# Nanobody recognition of a DUF2442 domain-containing protein

The target, a DUF2442 domain-containing protein from Gammaproteobacteria: MTARLIAAWPLERYQIWLAYADGTEGAVDLEDQLAPWSLEPLRDLREFRRLKLDRGQNLLVWPNGIELDPTVLHREIKLRRRRKRVGFR

The starting nanobody, numbered sequentially rather than by an antibody scheme: QVQLQESGGGLVQPGGSLTLSCAASGYTSSLVVFGWFRQAPGKENEGVAAINTQEGRATYADSVKGRFTISRDNAKDTVYLRMNSLKPEDTAIYYCASPSDDDDDVDGTQYWGQGTQVTVSS

Predicted complex (target, then binder):
Amino acid sequence: MTARLIAAWPLERYQIWLAYADGTEGAVDLEDQLAPWSLEPLRDLREFRRLKLDRGQNLLVWPNGIELDPTVLHREIKLRRRRKRVGFR
Amino acid sequence: QVQLQESGGGLVQPGGSLTLSCAASGYTSSLVVFGWFRQAPGKENEGVAAINTQEGRATYADSVKGRFTISRDNAKDTVYLRMNSLKPEDTAIYYCASPSDDDDDVDGTQYWGQGTQVTVSS
């Protein structure tokens, strides 16, 4: 299955709205995923908001060279929709 | 080739309302996602609202949730942003965007309008 990303748009703080070719869409908050030291530069919101979609590689990329594979986020959005978590932010 | 054109901006008092329009023209049949973005003076561009027109689900930035509504006219290639309870902090140039279906754009470039100014001031 191909989780091809068609849009990745920064909202507020570390939230990103993601839309995929299969119609899956949702907002994810990446704040907790930026805890590792290698990702610490993205905690600067000015840098975080410069994310771009590399359509050729199907990656989220930042100008500082950090890359993130959107397939994990696609799976996470689908799991949230199936669970219908009440009160989950 | 796709063109996006915003309209509806203006000057309003705090607590006021405006509705922005984004008219898409050209080869629009592949446009399934639209977003509204804004840029205040000296600040980074930020997403305000997004809609998947095929699924109908809308997503909002927390600062505008409950005050702004993004929608699409089913009969036209037009997307709207209805803005209520406007605050001075909403002052910005508002841009409409949609993902490019251009096969040579590996960076995920989006079609952008020229922007429409919204000023909220007493």

All structures and binding effects described here are computed, not measured.

Trial 1. The mutation is valine 32 to isoleucine in CDR1, where valine grazes target Ile6. The predicted affinity roughly equals that of the parent sequence, which is retained. The longer side chain packs against Ile6, but this extra hydrophobic contact apparently adds little.

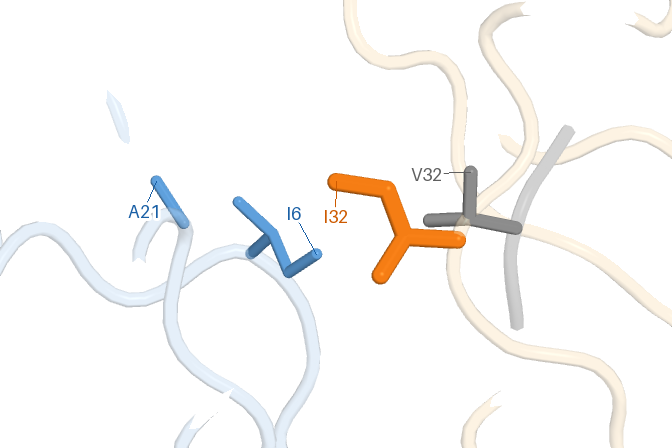
Valine 32 to isoleucine near target Ile6 and Ala21, with the old side chain gray, the new one orange and target residues blue. These views use one predicted model apiece and draw its polar contacts as dashes; the text counts only contacts that most of the models share.

Trial 2. Phenylalanine 34 to isoleucine in CDR1 is paired with threonine 109 to aspartate in CDR3. The phenylalanine brushes target Trp9, and the threonine has no stable contact. Predicted binding goes up, and both mutations are carried forward. Neither new residue engages the target more closely, but the pose shifts. Framework residues Phe37, Glu44 and Asn45 gain contacts with target Pro10, Arg46 and Arg49, respectively, while some contacts with target Trp17 and a backbone hydrogen bond to Pro10 disappear. The benefit seems indirect and cannot be assigned to either mutation.

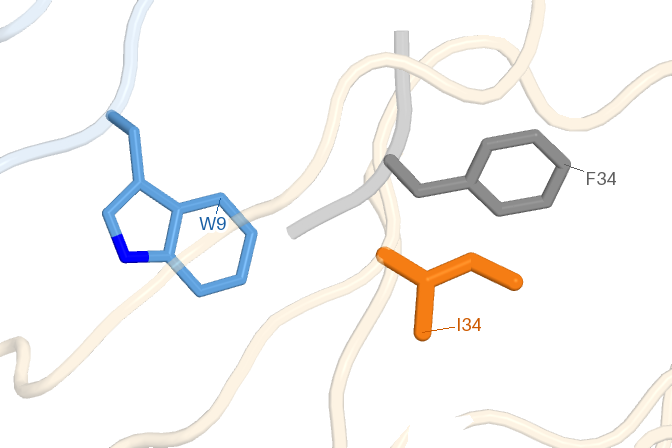
Phenylalanine 34 to isoleucine, with target Trp9.

Trial 3. Threonine 59 to isoleucine alters a CDR2 residue that rests on target Trp17. Applied to the parent sequence, it strongly disfavors predicted binding and is discarded. No reliable pose emerges. Threonine's small size or its hydroxyl may suit this site.

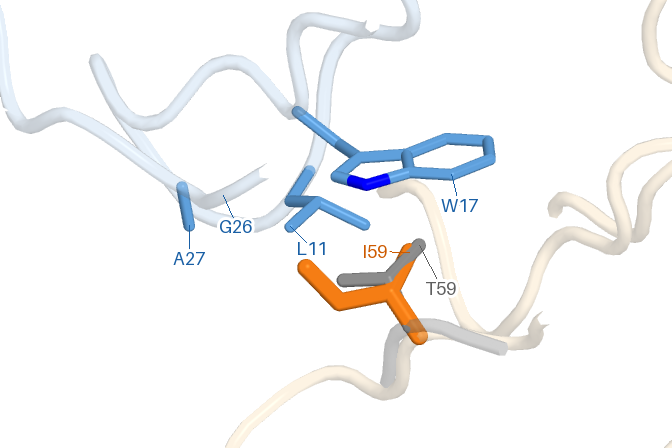
Threonine 59 to isoleucine, with target Leu11, Trp17 and Ala27.

Trial 4. Threonine 59 to isoleucine returns alongside asparagine 52 to phenylalanine, also in CDR2. Thr59 lies against target Trp17, while Asn52 skims target Trp17 and Ala19. The pair presumably makes the binder inferior to the parent sequence in predicted binding, and is dropped. Phe52 packs on target Ala7, Trp17 and Ala19, and Ile59 on target Trp9 and Trp17, while binder Asn45 loses its hydrogen bond to target Arg49. The decline is smaller than with Ile59 alone, suggesting that the aromatic ring partly compensates.

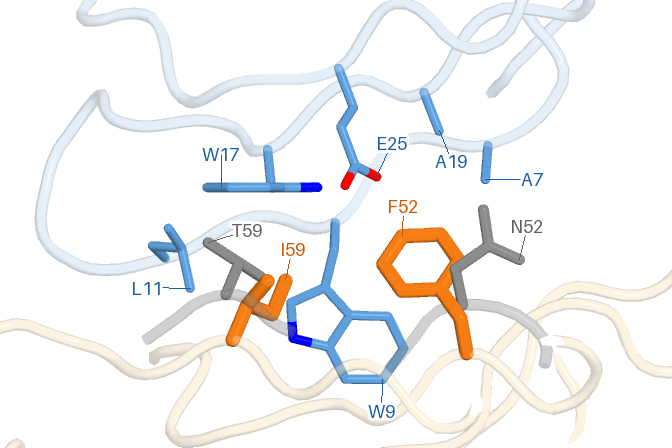
Asparagine 52 to phenylalanine and threonine 59 to isoleucine, with target Ala7, Trp9, Trp17 and Ala19.

Trial 5. Glycine 35 to asparagine in CDR1 accompanies aspartate 104 to valine in CDR3. The glycine lightly touches target Trp9, and the aspartate has no steady partner. The variant behaves computationally as a severely compromised binder and is rejected. It finds no dependable pose. A side chain at 35 might crowd Trp9, or valine might disturb the loop, but the effects are not separated.

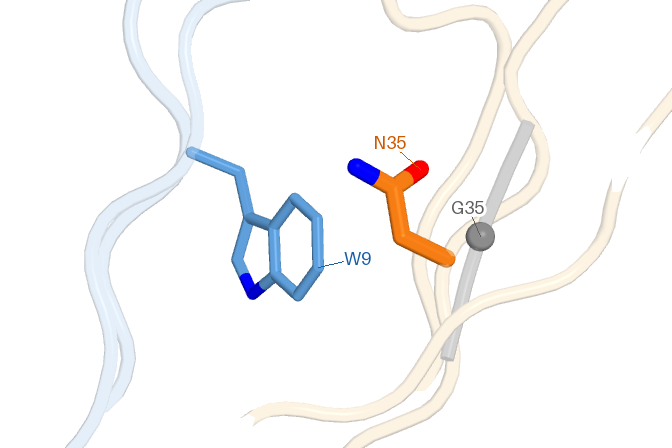
Glycine 35 to asparagine, with target Trp9.

Trial 6. Two CDR3 mutations come together, proline 99 to lysine and aspartate 101 to serine. Pro99 grazes target Trp9, and Asp101 forms a salt bridge with target Arg55. With both, the modelled association seems to hold, and the parent sequence stays. Lys99 just reaches target Ala8, and Ser101 has no lasting contact. The salt bridge may be dispensable, unless lysine offsets its loss.

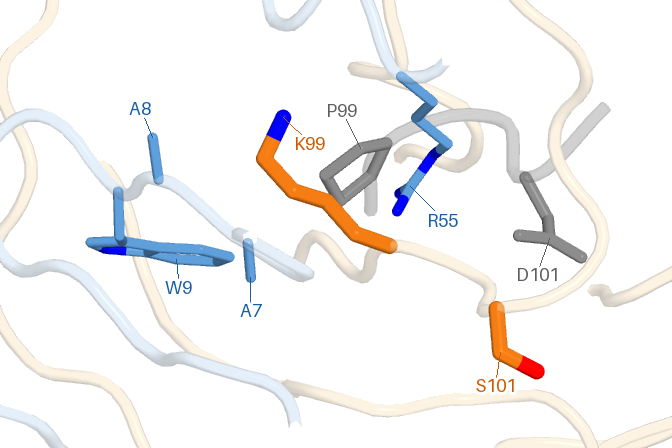
Proline 99 to lysine and aspartate 101 to serine, with target Ala8, Trp9 and Arg55.

Trial 7. Proline 99 to methionine replaces the same light contact with target Trp9. The predicted affinity exceeds that of the parent sequence, and Met99 is adopted. It brushes target Ala8, Leu51 and Leu53. Elsewhere, binder Glu46 meets target Glu12, and binder Arg57 hydrogen-bonds to the backbone of target Tyr20 and Gly23. A flexible, uncharged chain plausibly suits this nonpolar patch, although its own contacts are slight.

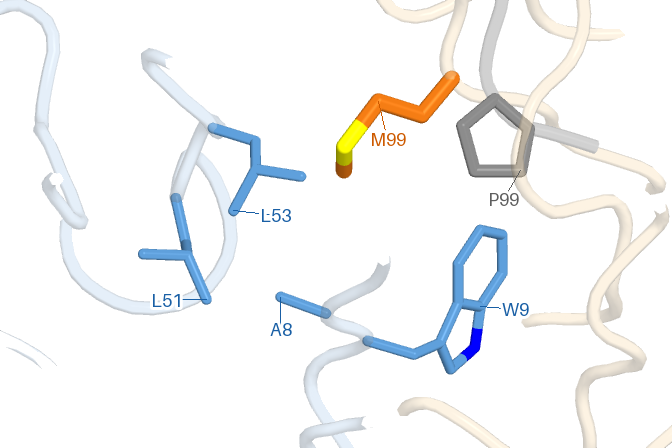
Proline 99 to methionine, with target Ala8, Trp9, Leu51 and Leu53.

Trial 8. Aspartate 107 to leucine joins glutamine 110 to methionine in CDR3. The aspartate has no regular partner, while the glutamine hydrogen-bonds to the backbone of target Leu51. Computed binding goes up, and both enter the parent sequence. Leu107 packs against target Pro10 and Arg49, and Met110 against target Trp9. Binder Val33 and Met99 gain packing on target Trp17 and Ala7, respectively, and binder Gly47 moves its backbone hydrogen bond from target Leu11 to Pro10. Better nonpolar coverage around Trp9 is a likely reason, though neither mutation is tested alone.

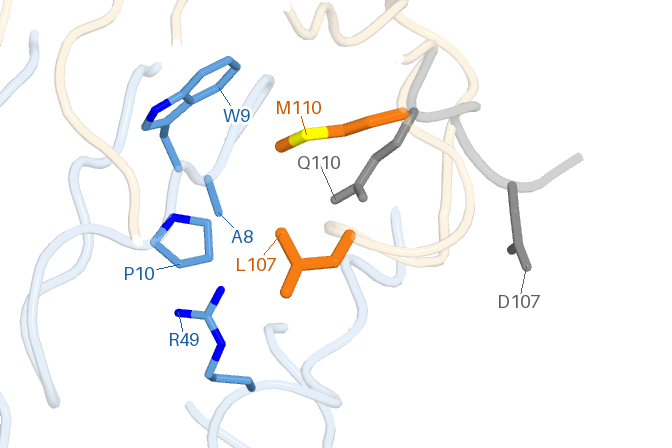
Aspartate 107 to leucine and glutamine 110 to methionine near target Trp9, Pro10 and Arg49, with the old binder laid onto the new pose.

Trial 9. Serine 100 to proline changes a CDR3 residue whose backbone hydrogen-bonds to target Arg55. Applied to the parent sequence, it heavily disfavors modelled binding and is discarded. Pro100 makes no stable contact, and the pose shifts, breaking the links from binder Gly47 to target Pro10 and from binder Met99 to target Ala7. Proline restricts the backbone and lacks an amide hydrogen, so it probably distorts the loop.

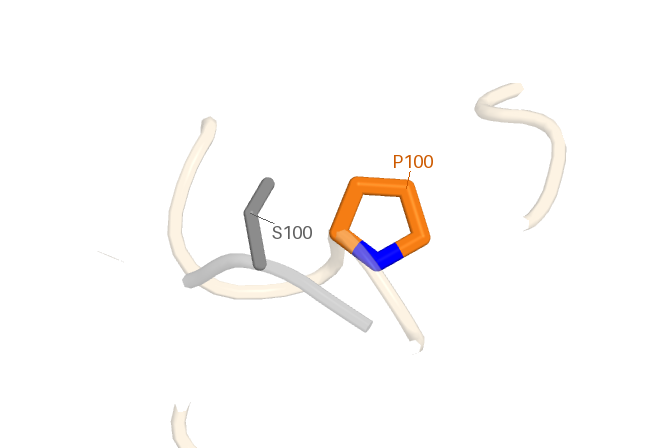
Serine 100 to proline, with the old binder laid onto the new pose.

Trial 10. Aspartate 103 to glutamine is combined with leucine 107 to aspartate in CDR3. The backbone of Asp103 hydrogen-bonds to target Arg55, and Leu107 lies on target Pro10 and Arg49. In predicted binding, the variant is about on par with the parent sequence, which stands. Gln103 has no steady contact, Asp107 grazes target Lys52, and binder Met99 gains packing on target Trp9. Leucine thus appears nonessential, which hints that Met110 matters more in trial 8 without establishing it.

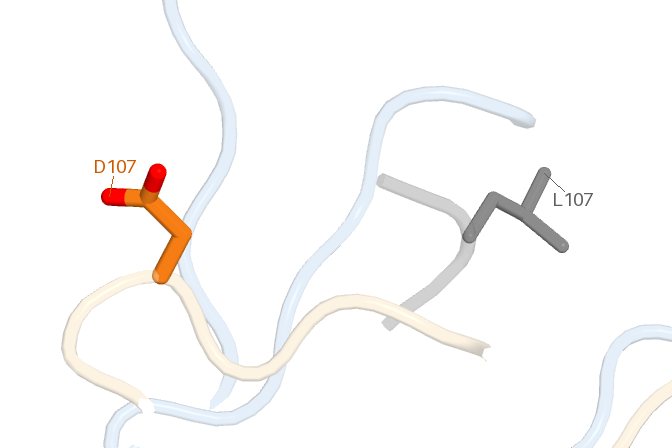
Leucine 107 to aspartate, with the old binder laid onto the new pose.

Trial 11. Aspartate 105 to valine comes with methionine 110 to isoleucine. These CDR3 residues lie against target Lys52 and Trp9, respectively. The variant behaves in the model as a badly compromised binder and is not kept. No credible pose is found. Both new side chains branch close to the backbone, which could strain the loop or spoil the fit on Trp9, and either could be responsible.

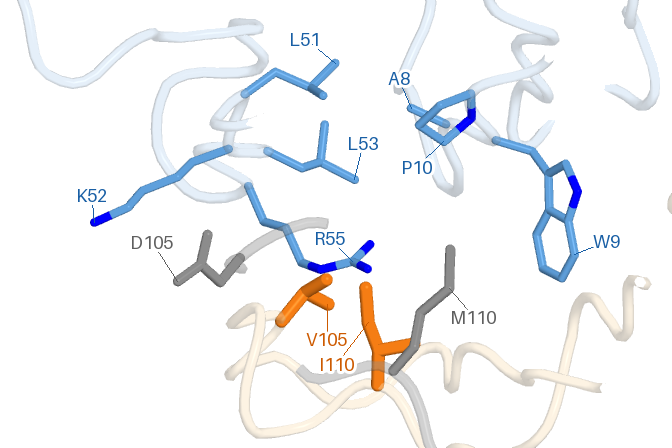
Aspartate 105 to valine and methionine 110 to isoleucine near target Trp9 and Lys52, with the variant laid onto the earlier pose.

Trial 12. Aspartate 105 to glutamine alters the residue beside target Lys52 on its own. The predicted association seems to hold, and the parent sequence is unchanged. Gln105 keeps no persistent contact, so neither the charge nor the packing appears necessary. Whether valine alone would be tolerated remains open.

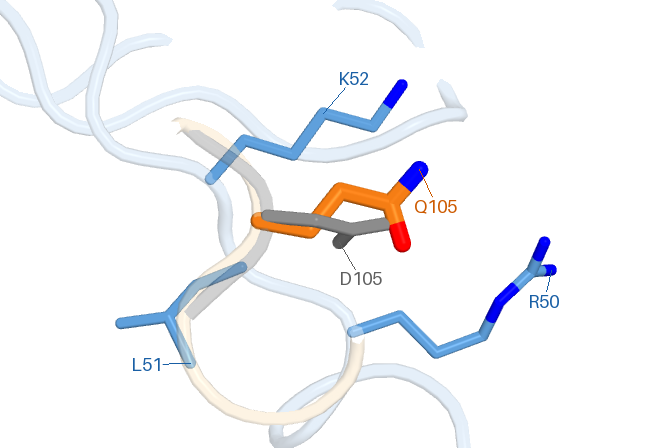
Aspartate 105 to glutamine, with target Arg50, Leu51 and Lys52.

Trial 13. Methionine 99 to asparagine replaces a CDR3 side chain now packed on target Ala7. The expected affinity trails that of the parent sequence, so methionine stays. Asn99 only skims target Ala8. A short polar amide presumably covers this nonpolar surface less well.

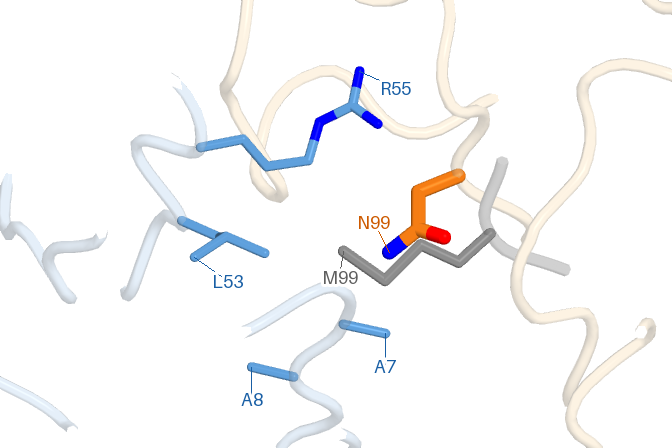
Methionine 99 to asparagine, with target Ala7, Ala8 and Leu53.

Trial 14. Valine 106 to leucine is paired with glycine 108 to threonine in CDR3. Val106 packs among target Ala8, Pro10, Leu51 and Lys52 and shares a backbone hydrogen bond with Leu51, whereas Gly108 has no steady contact. Predicted binding stays put, and neither mutation is adopted. Leu106 bonds instead to the backbone of target Arg55, while Thr108 hydrogen-bonds to Arg55 and to the backbone of target Leu53. The loop seems to trade one set of contacts for a comparable one.

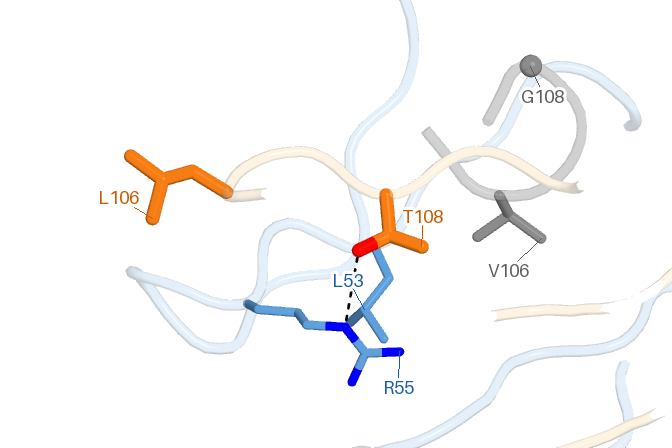
Valine 106 to leucine and glycine 108 to threonine near target Leu53 and Arg55, with the old binder laid onto the new pose.

Trial 15. Glutamine 54 to phenylalanine changes a CDR2 residue with no stable target contact. Applied to the parent sequence, it disfavors computed binding and is dropped. Phe54 packs on target Ile6, and binder Gly47 gains a backbone hydrogen bond to target Leu11. These added contacts do not explain the decline.

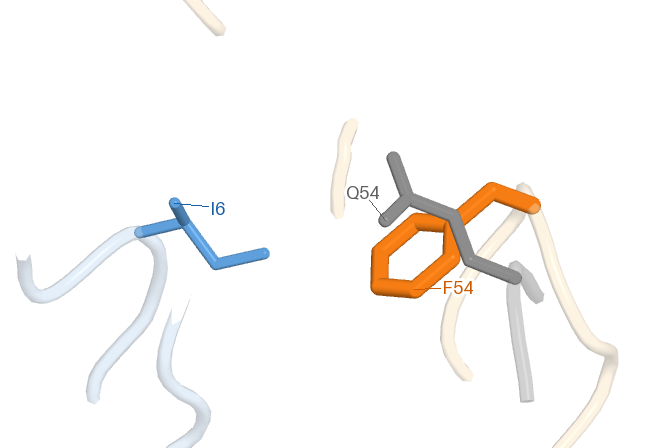
Glutamine 54 to phenylalanine, with target Ile6.

Trial 16. Valine 33 to alanine shortens a CDR1 side chain that rests on target Trp9 and Trp17. In predicted binding, the variant is far inferior to the parent sequence and is rejected. It yields no trustworthy pose. Alanine is probably too small to span the two indole rings.

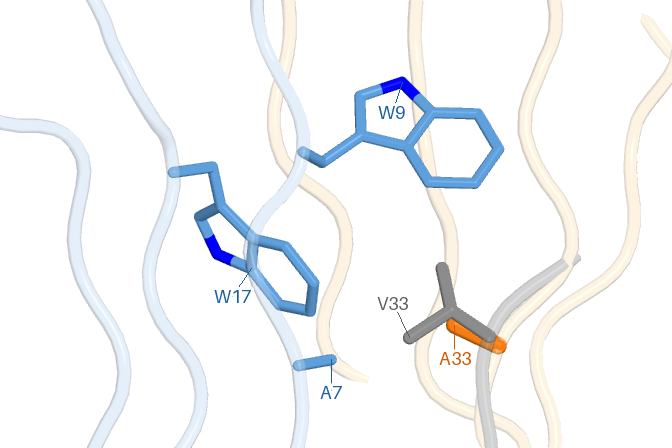
Valine 33 to alanine near target Trp9 and Trp17, with the variant laid onto the earlier pose.

The best design overall is that of trial 8, carrying Ile34, Met99, Leu107, Asp109 and Met110. It is predicted to bind far better than the starting nanobody, with moderate confidence in the modelled interface.

Its sequence: QVQLQESGGGLVQPGGSLTLSCAASGYTSSLVVIGWFRQAPGKENEGVAAINTQEGRATYADSVKGRFTISRDNAKDTVYLRMNSLKPEDTAIYYCASMSDDDDDVLGDMYWGQGTQVTVSS

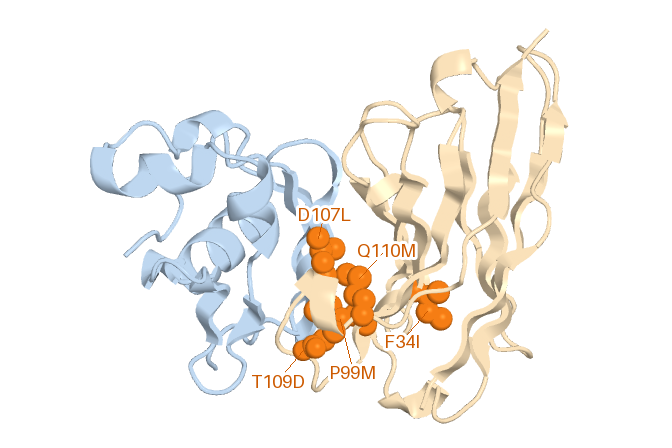
The final complex, with the target pale blue, the binder pale orange and side chains that differ from the start as orange spheres.

Against this target, the predictions favor well-fitted nonpolar coverage of Trp9, Trp17 and the neighboring Ala7 and Pro10. On the binder, that means valine at 33 across the tryptophans, a small polar threonine at 59, a long uncharged methionine at 99 and, less certainly, methionine at 110. They also favor a CDR3 backbone able to hydrogen-bond along target Leu51 to Arg55, with some freedom in the side chains at 105 to 108. The salt bridge from binder Arg57 to target Glu25 and the framework contacts with target Trp9, Pro10 and Arg49 complete the modelled interface, though no mutation tests them directly.

The predictions argue against alanine at binder position 33, isoleucine at 59, asparagine at 99 and proline at 100, and against the pairs Asn35 with Val104 and Val105 with Ile110. Extra hydrophobic bulk toward target Ile6 brings no predicted gain.